Target, a bacterial TIGR02450 family Trp-rich protein: MNYLKTKWTSVEKINGWRHYEVRNVHKKNKKLELFSVCDRNNSIMVDLNEIKDKTKWIPGWKEIV

Starting antibody Fv, numbered sequentially along each chain: VH: QVQLQQPGAELVMPGASVKLSCKASGYTFTDGLMHWVKQRPGEGLEWIGEIFLLVGDTNDNQKFKGKATLTVDKSSSTAYMQLSSLTSEDSAVYYCARNSGGGQRPGYIDYWGQGTSVTVSS VL: DIQMTQSPSSLSASLGGKVTITCKASQDINDALAWYQHKPGKGPRLLIHYANKLQPGIPSRFSGSGSGRDYSFSISNLEPVDIATYYCLQSFRFPTFGAGTKLELK

Structure prediction before any mutation:
Amino acid sequence: MNYLKTKWTSVEKINGWRHYEVRNVHKKNKKLELFSVCDRNNSIMVDLNEIKDKTKWIPGWKEIV
Amino acid sequence: QVQLQQPGAELVMPGASVKLSCKASGYTFTDGLMHWVKQRPGEGLEWIGEIFLLVGDTNDNQKFKGKATLTVDKSSSTAYMQLSSLTSEDSAVYYCARNSGGGQRPGYIDYWGQGTSVTVSS
Amino acid sequence: DIQMTQSPSSLSASLGGKVTITCKASQDINDALAWYQHKPGKGPRLLIHYANKLQPGIPSRFSGSGSGRDYSFSISNLEPVDIATYYCLQSFRFPTFGAGTKLELK
Repeated sequence: MNYLKTKWTSVEKINGWRHYEVRNVHKKNKKLELFSVCDRNNSIMVDLNEIKDKTKWIPGWKEIV
Repeated sequence: QVQLQQPGAELVMPGASVKLSCKASGYTFTDGLMHWVKQRPGEGLEWIGEIFLLVGDTNDNQKFKGKATLTVDKSSSTAYMQLSSLTSEDSAVYYCARNSGGGQRPGYIDYWGQGTSVTVSS
Repeated sequence: DIQMTQSPSSLSASLGGKVTITCKASQDINDALAWYQHKPGKGPRLLIHYANKLQPGIPSRFSGSGSGRDYSFSISNLEPVDIATYYCLQSFRFPTFGAGTKLELK
């Protein structure tokens, strides 16, 4: 799976935000760098195993009900 | 195909407010940022701000804080910008514009509306 | 804020000729630069994104180059349809435009 440019929603807020986009892929470290849609200075590093955990991450930019 | 529909013109009185619309079609409306851009006659383009259409979060150019308010109506696929306390300096063409996906890099504006010409009468 | 210094402010050139416009950023913008054509009465038109990526449907006589802080945009084989104002835009941080370059034909 190519994660670059993929859009994600965190089930819990991270640094006050839920909606992220993958901007960098670190294949050897098995990490993704995600940037907040609304705060260009807010980036997070997420393990490939974590992004696949559907209790923590939803594919796409979705509303949390 | 992506379309951003804006009214052609608005004539408004000094001191009043005006709410400009931008109706989107041809893509998933809530799937990105919408930008607003100002151009005064004979001048260049100036970024006003952006809104994340899904939830209504905004980032605004500090120059326009208190002047411009960005909102969204998801049910009608319409973004709005309200301009308050109008003066002659607000007479301009106002564009809405869609942000593309970013990938490894920040997104870029890829589609523009045709603009609304706002004239503040004196 | 990232400031974009666009040069020149205006150009006069002959049909069939070539022009070059530059934009200099106040800091490194990592190729997050786009070029737009703007004609009166229309919305701006995206020509080039990420410094040198030609948008689909844009003629190859338009080109972009540069990196870091220094970027260039060129039009070769100038046609009357190219009479317009051209802008650069950085999107590395909150977007800012260059001041624009008005292109006229001799």

All structures and binding effects described here were computed rather than measured.

## Trial 1: CDR-L3

Light F92Y added a hydroxyl to an aromatic ring with no assignable contacts, since the starting antibody had no reliable pose. The calculation disfavored it. The pose remained uncertain, and the parent sequence stood.

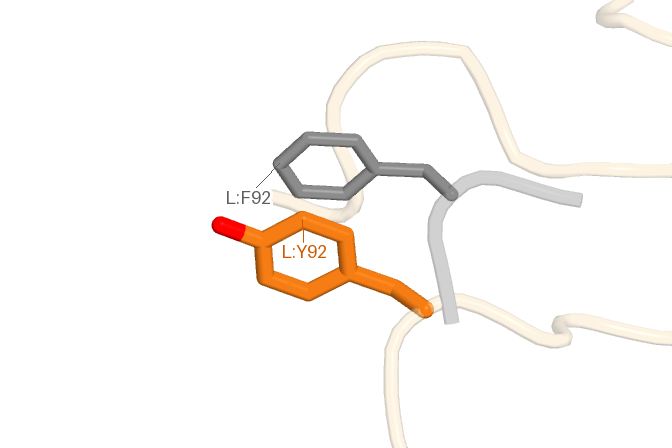
Light F92Y, with no target residue near enough to draw; close-ups show old side chains gray, new ones orange and target residues blue. Each close-up shows one of several predicted models, with close polar atoms joined by dashes; some don't hold up in repeat predictions, and the text doesn't count them.

## Trial 2: CDR-H2 and H3

Heavy E50Q/L54N/G103K/G107F changed an acid, a leucine and two flexible glycines, none with known contacts. The set was expected to reduce affinity and was dropped. No dependable pose emerged to explain why.

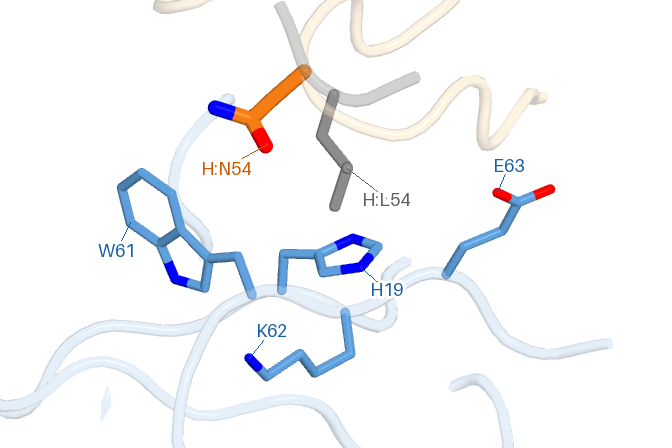
Heavy L54N with target H19, W61, K62 and E63.

## Trial 3: The heavy loops

Heavy D31W/F52W/G103N introduced two large indole rings and an amide where contacts were still undefined. These edits were disfavored by the calculation and discarded, with the binding mode unresolved.

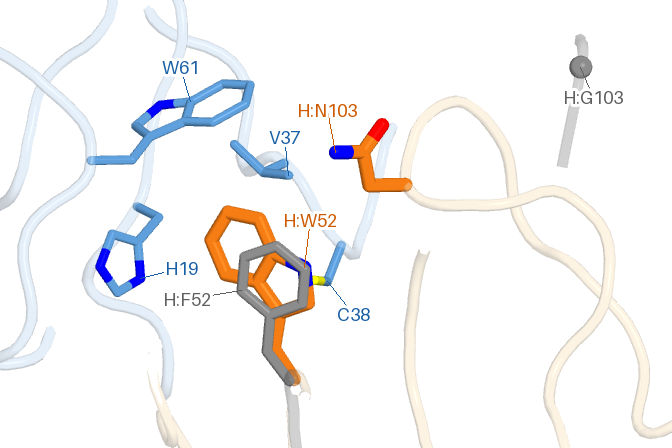
Heavy F52W/G103N with target H19, V37, C38 and W61, the old binder overlaid on the new pose.

## Trial 4: CDR-L3

Light S91G/F92S/F94W shrank two side chains and enlarged another, none with an established partner. Predicted affinity fell, so the parent sequence stayed. Again there were no trustworthy contacts to interpret.

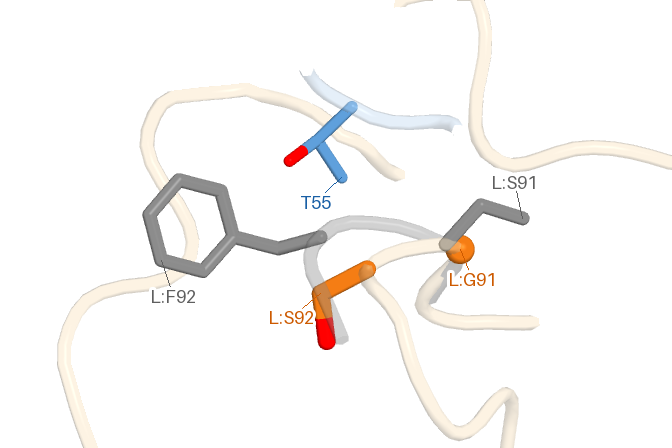
Light S91G/F92S with target T55, the old binder overlaid on the new pose.

## Trial 5: CDR-H1 and H2

Heavy D31N/L33F/F52Y removed a charge and added a ring and a hydroxyl at positions with unknown contacts. The calculation favored the parent sequence, which was retained. The variant could not be placed reliably either.

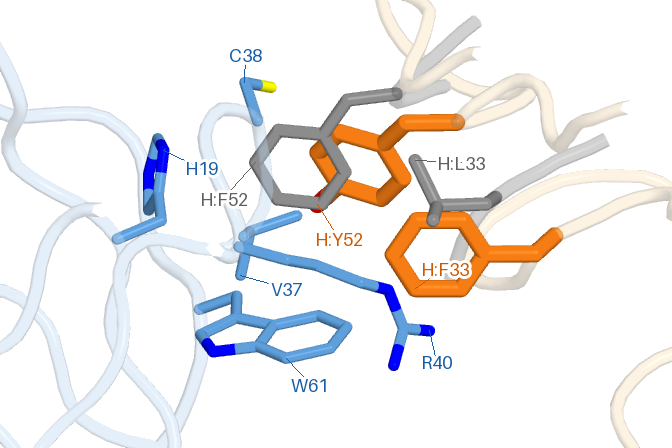
Heavy L33F/F52Y with target H19, V37, C38, R40 and W61.

## Trial 6: CDR-H1 and H3

Heavy L33W/G103Y/G107D put two aromatics and an acid at sites that likewise lacked defined partners. Weaker binding was predicted, and the edits were set aside. The uncertain pose offered no explanation.

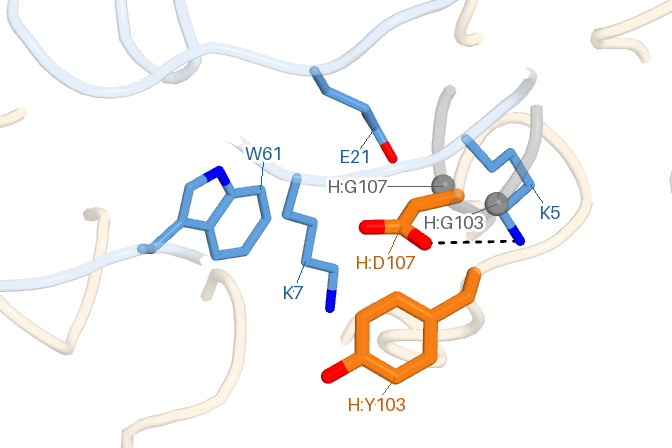
Heavy G103Y/G107D with target K5, K7, E21 and W61, the old binder overlaid on the new pose.

## Trial 7: CDR-L3

Light S91D replaced a serine of unknown contacts with an acid. This edit was expected to enhance affinity and entered the parent sequence.

A credible pose appeared, in which light D91 formed a salt bridge with target K5 and a backbone hydrogen bond to target R23. The edit stood alone, so the gain was its own. Charge pairing probably anchored the loop in a way that neither serine nor glycine could.

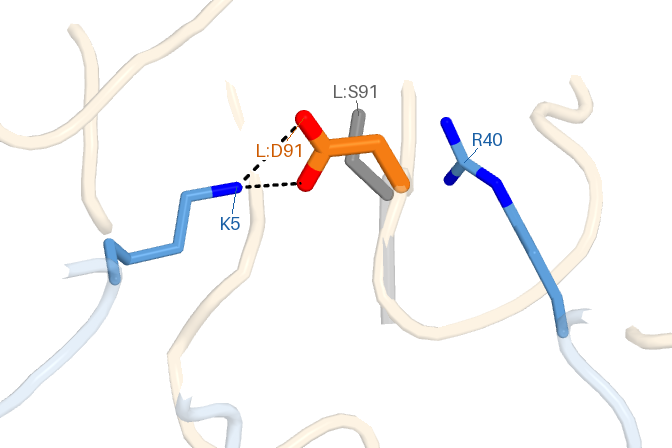
Light S91D with target K5 and R40, the old binder overlaid on the new pose.

## Trial 8: CDR-H2 and L3

Heavy N59L came with light F92S. Heavy N59 had hydrogen-bonded to the backbone of target V37 and touched target C38, while light F92 had lain against target R23 and bonded to it through its own backbone.

The pair was disfavored by the calculation and dropped. The pose became uncertain again. Leucine cannot supply the amide's hydrogen bond and serine lacks the ring's surface, so either loss could have been responsible.

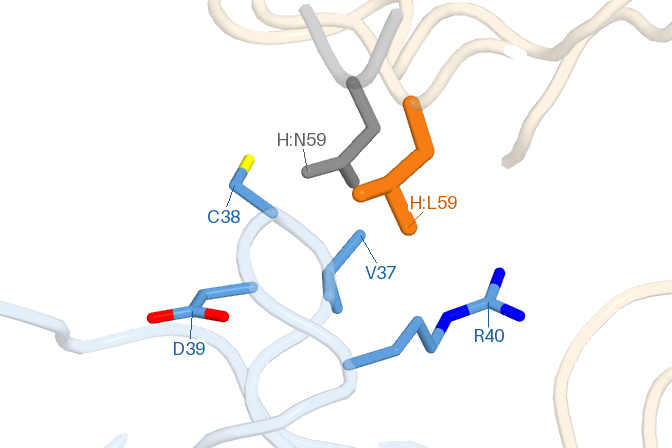
Heavy N59L with target V37, C38, D39 and R40.

## Trial 9: CDR-L3

Light F92Y/R93N changed the ring resting on target R23 and an arginine that touched target F35 and hydrogen-bonded with target R40. The calculation favored the pair, and both were carried forward.

Light Y92 kept the R23 contacts and added packing and a hydrogen bond with target N24. Light N93 retained only its backbone bond to target R40. The new hydroxyl may have helped, as may removing positive charge near target arginines. F92Y alone had been disfavored in trial 1, so any benefit presumably depended on its neighbors.

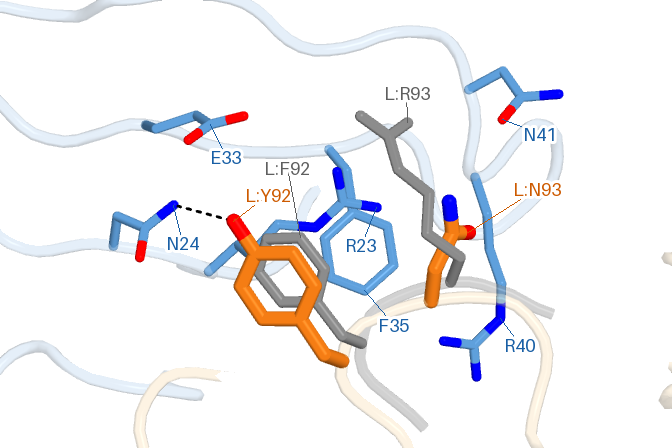
Light F92Y/R93N with target R23, N24, F35, R40 and N41.

## Trial 10: CDR-H3 and L3

Heavy P106V and light F94L replaced a proline lying against target K5 and T6 and a ring contacting target R40 and N41. Together they were expected to enhance affinity, and they joined the parent sequence.

Heavy V106 only grazed target K5 and K7, and light L94 kept just R40. Heavy G101 lost a backbone bond to target K7, and heavy Q104 left target W8. These thinner contacts did not explain the gain.

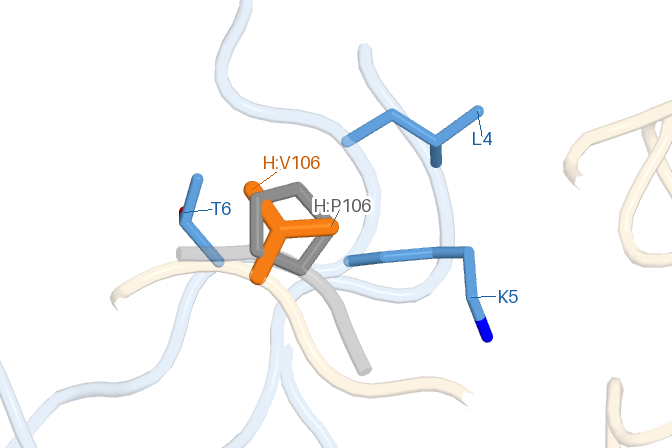
Heavy P106V with target L4, K5 and T6.

## Trial 11: CDR-L3

Light N93R/L94F restored two starting residues. Light N93 had been hydrogen-bonding to target N41 and, through its backbone, to target R40, which light L94 also touched. The reversal was disfavored by the calculation and not kept.

Light R93 regained target F35 and the R40 backbone but lacked the N41 bond, while light F94 scarcely reached R40. Despite added contacts from light D91 and Y92, the smaller, neutral pair apparently suited this basic patch better.

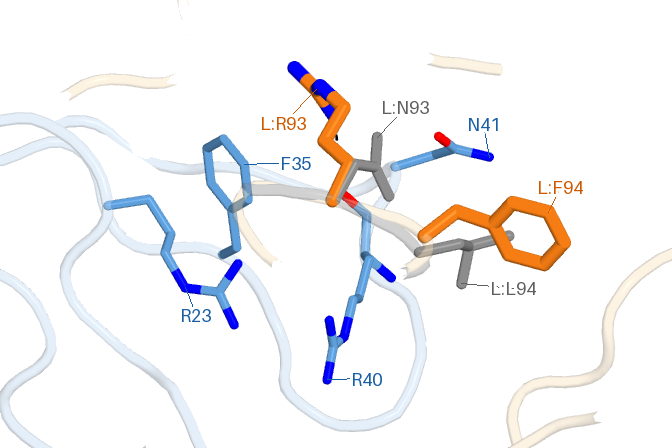
Light N93R/L94F with target R23, F35, R40 and N41.

## Trial 12: CDR-H2 and H3

Heavy F52P/V106I/G107A/Y108M altered two regions. Heavy F52 had packed against target H19, V37, C38 and W61. Heavy V106 had brushed target K5 and K7, G107 had brushed K5, and Y108 had rested on it.

The set was expected to reduce affinity greatly and was discarded. Heavy I106 gained a backbone bond with target K5 and broader packing, but P52 lost target H19 and W61, and A107 and M108 had no lasting contacts. Removing the aromatic rings plausibly cost more than isoleucine supplied, though no edit was isolated.

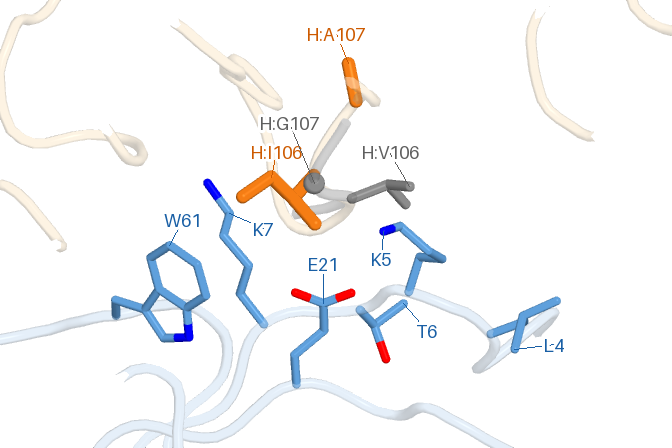
Heavy V106I/G107A with target L4, K5, T6, K7, E21 and W61.

## Trial 13: CDR-H3 and L1

Heavy R105D accompanied light N30Y. The arginine had only skimmed target K5, T6 and K7, whereas the asparagine had hydrogen-bonded to target N24 and the backbone of target R23.

The calculation strongly disfavored the pair, leaving the parent sequence unchanged. Heavy D105 found no stable partner despite the target's lysines. Light Y30 touched target N24 without either hydrogen bond, and light Y92 lost N24 too. The bulky ring may have disrupted this polar network, although the charge reversal could also have contributed.

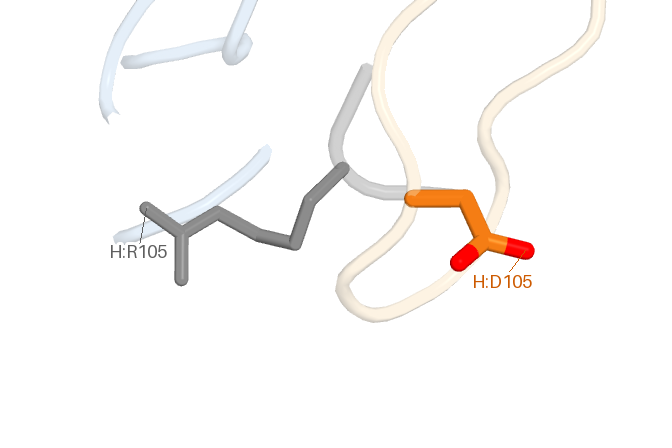
Heavy R105D, the old binder overlaid on the new pose, with no target residue near enough to draw.

## Trial 14: CDR-H1, H3 and L1

Heavy D31S/L33Y/G101D came with light I29V. Heavy D31 had bonded to target K7 through its backbone, L33 had grazed target V37 and R40, and G101 had grazed K7. Light I29 had no regular contact.

The combination was favored by the calculation and adopted. Heavy Y33 packed against target V37 and hydrogen-bonded to its backbone. Heavy S31 and light V29 made no lasting contact, and heavy D101 remained marginal. Elsewhere, heavy N59 and R105 gained contacts. Tyrosine's reach and hydroxyl offered a plausible, unproven explanation.

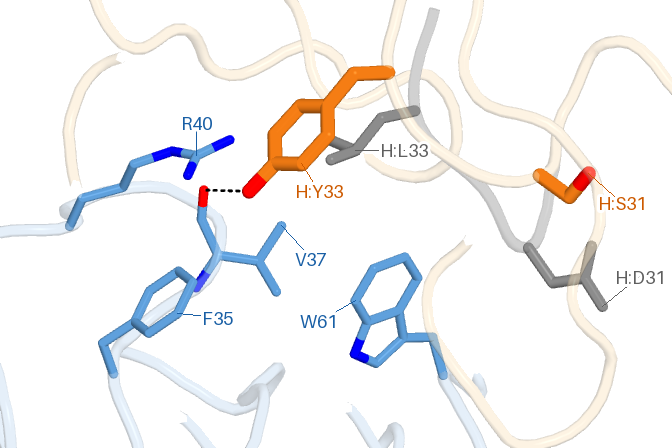
Heavy D31S/L33Y with target F35, V37, R40 and W61.

## Trial 15: CDR-H2, H3 and L1

Heavy D57A/Q104D/Y108F was combined with light A32L. Heavy D57 had touched target C38, and Q104 had shared a backbone hydrogen bond with target K7. Heavy Y108 and light A32 had no persistent contacts in this parent sequence.

Enhanced affinity was predicted, and all were kept. Heavy A57 and D104 preserved the old contacts, heavy F108 settled against target K5, and light L32 reached target L4, K5 and R23. Heavy D101 also formed a salt bridge with target K7, while heavy N59 shifted toward target R40. Nonpolar packing along lysine and arginine stems, together with charge pairing, probably helped.

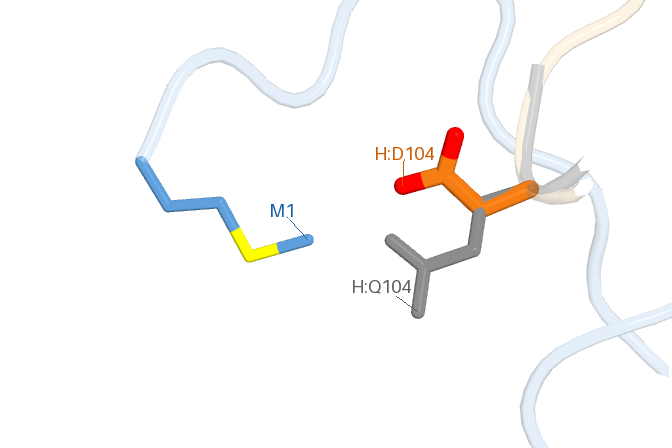
Heavy Q104D with target M1.

## Trial 16: CDR-H2 and L2

Heavy L53S/V55L came with light K53T. Of the old residues, only heavy V55 had a consistent partner, target C38. The calculation favored the set, which became the parent sequence.

Heavy L55 now touched target H19, while heavy S53 and light T53 had no regular partners. Heavy N99 and the backbone of heavy R105 gained hydrogen bonds with target K7, and R105 reached target P59. Heavy F52 lost target C38, and heavy L54 lost target H19 and W61. The gain may have come from this rearrangement rather than any single side chain.

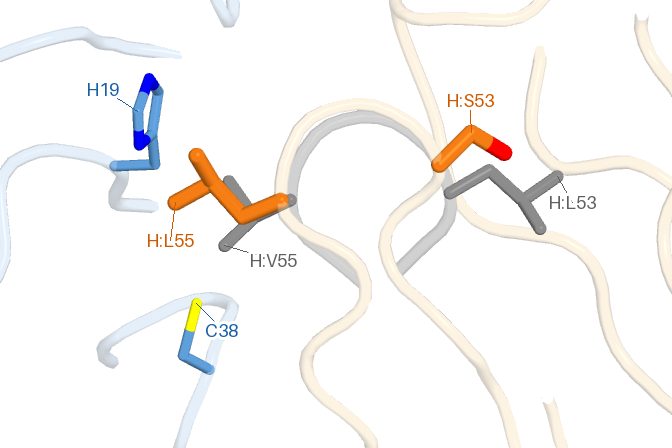
Heavy L53S/V55L with target H19 and C38.

## What the target wants

The best design came from trial 16, with a confidently modelled interface and far stronger predicted binding than the start: VH: QVQLQQPGAELVMPGASVKLSCKASGYTFTSGYMHWVKQRPGEGLEWIGEIFSLLGATNDNQKFKGKATLTVDKSSSTAYMQLSSLTSEDSAVYYCARNSDGGDRVGFIDYWGQGTSVTVSS VL: DIQMTQSPSSLSASLGGKVTITCKASQDVNDLLAWYQHKPGKGPRLLIHYANTLQPGIPSRFSGSGSGRDYSFSISNLEPVDIATYYCLQDYNLPTFGAGTKLELK

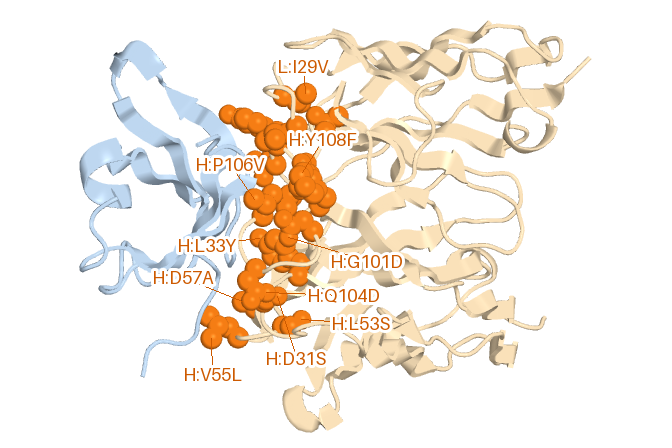
The final complex, with the target pale blue, the binder pale orange and side chains that differ from the start as orange spheres.

The predictions favor an acid at light 91 to pair with target K5, the only gain traced to a single edit. Around that lysine's stem they favor nonpolar or aromatic side chains: light L32 and Y50, and heavy V106 and F108. Target K7 is met by hydrogen bonds from heavy N99 and the backbones of heavy S31 and R105.

At target R23 and N24, the predictions favor a small amide at light 30 and tyrosine at light 92. Near target R40 and N41, they favor neutral light N93 and L94, with heavy E50 supplying a salt bridge to R40. The patch of target H19, V37 and W61 suits aromatic heavy Y33 and F52, flanked by heavy L55, while Y33 and heavy N59 hydrogen-bond to exposed target backbone.

The calculations argue against trading the amides at light 30 or heavy 59 for bulky or nonpolar groups, removing the rings at heavy 52, heavy 108 or light 92, restoring light R93 with F94, or placing an acid at heavy 105. Each warning comes from combined edits, so the individual costs remain uncertain.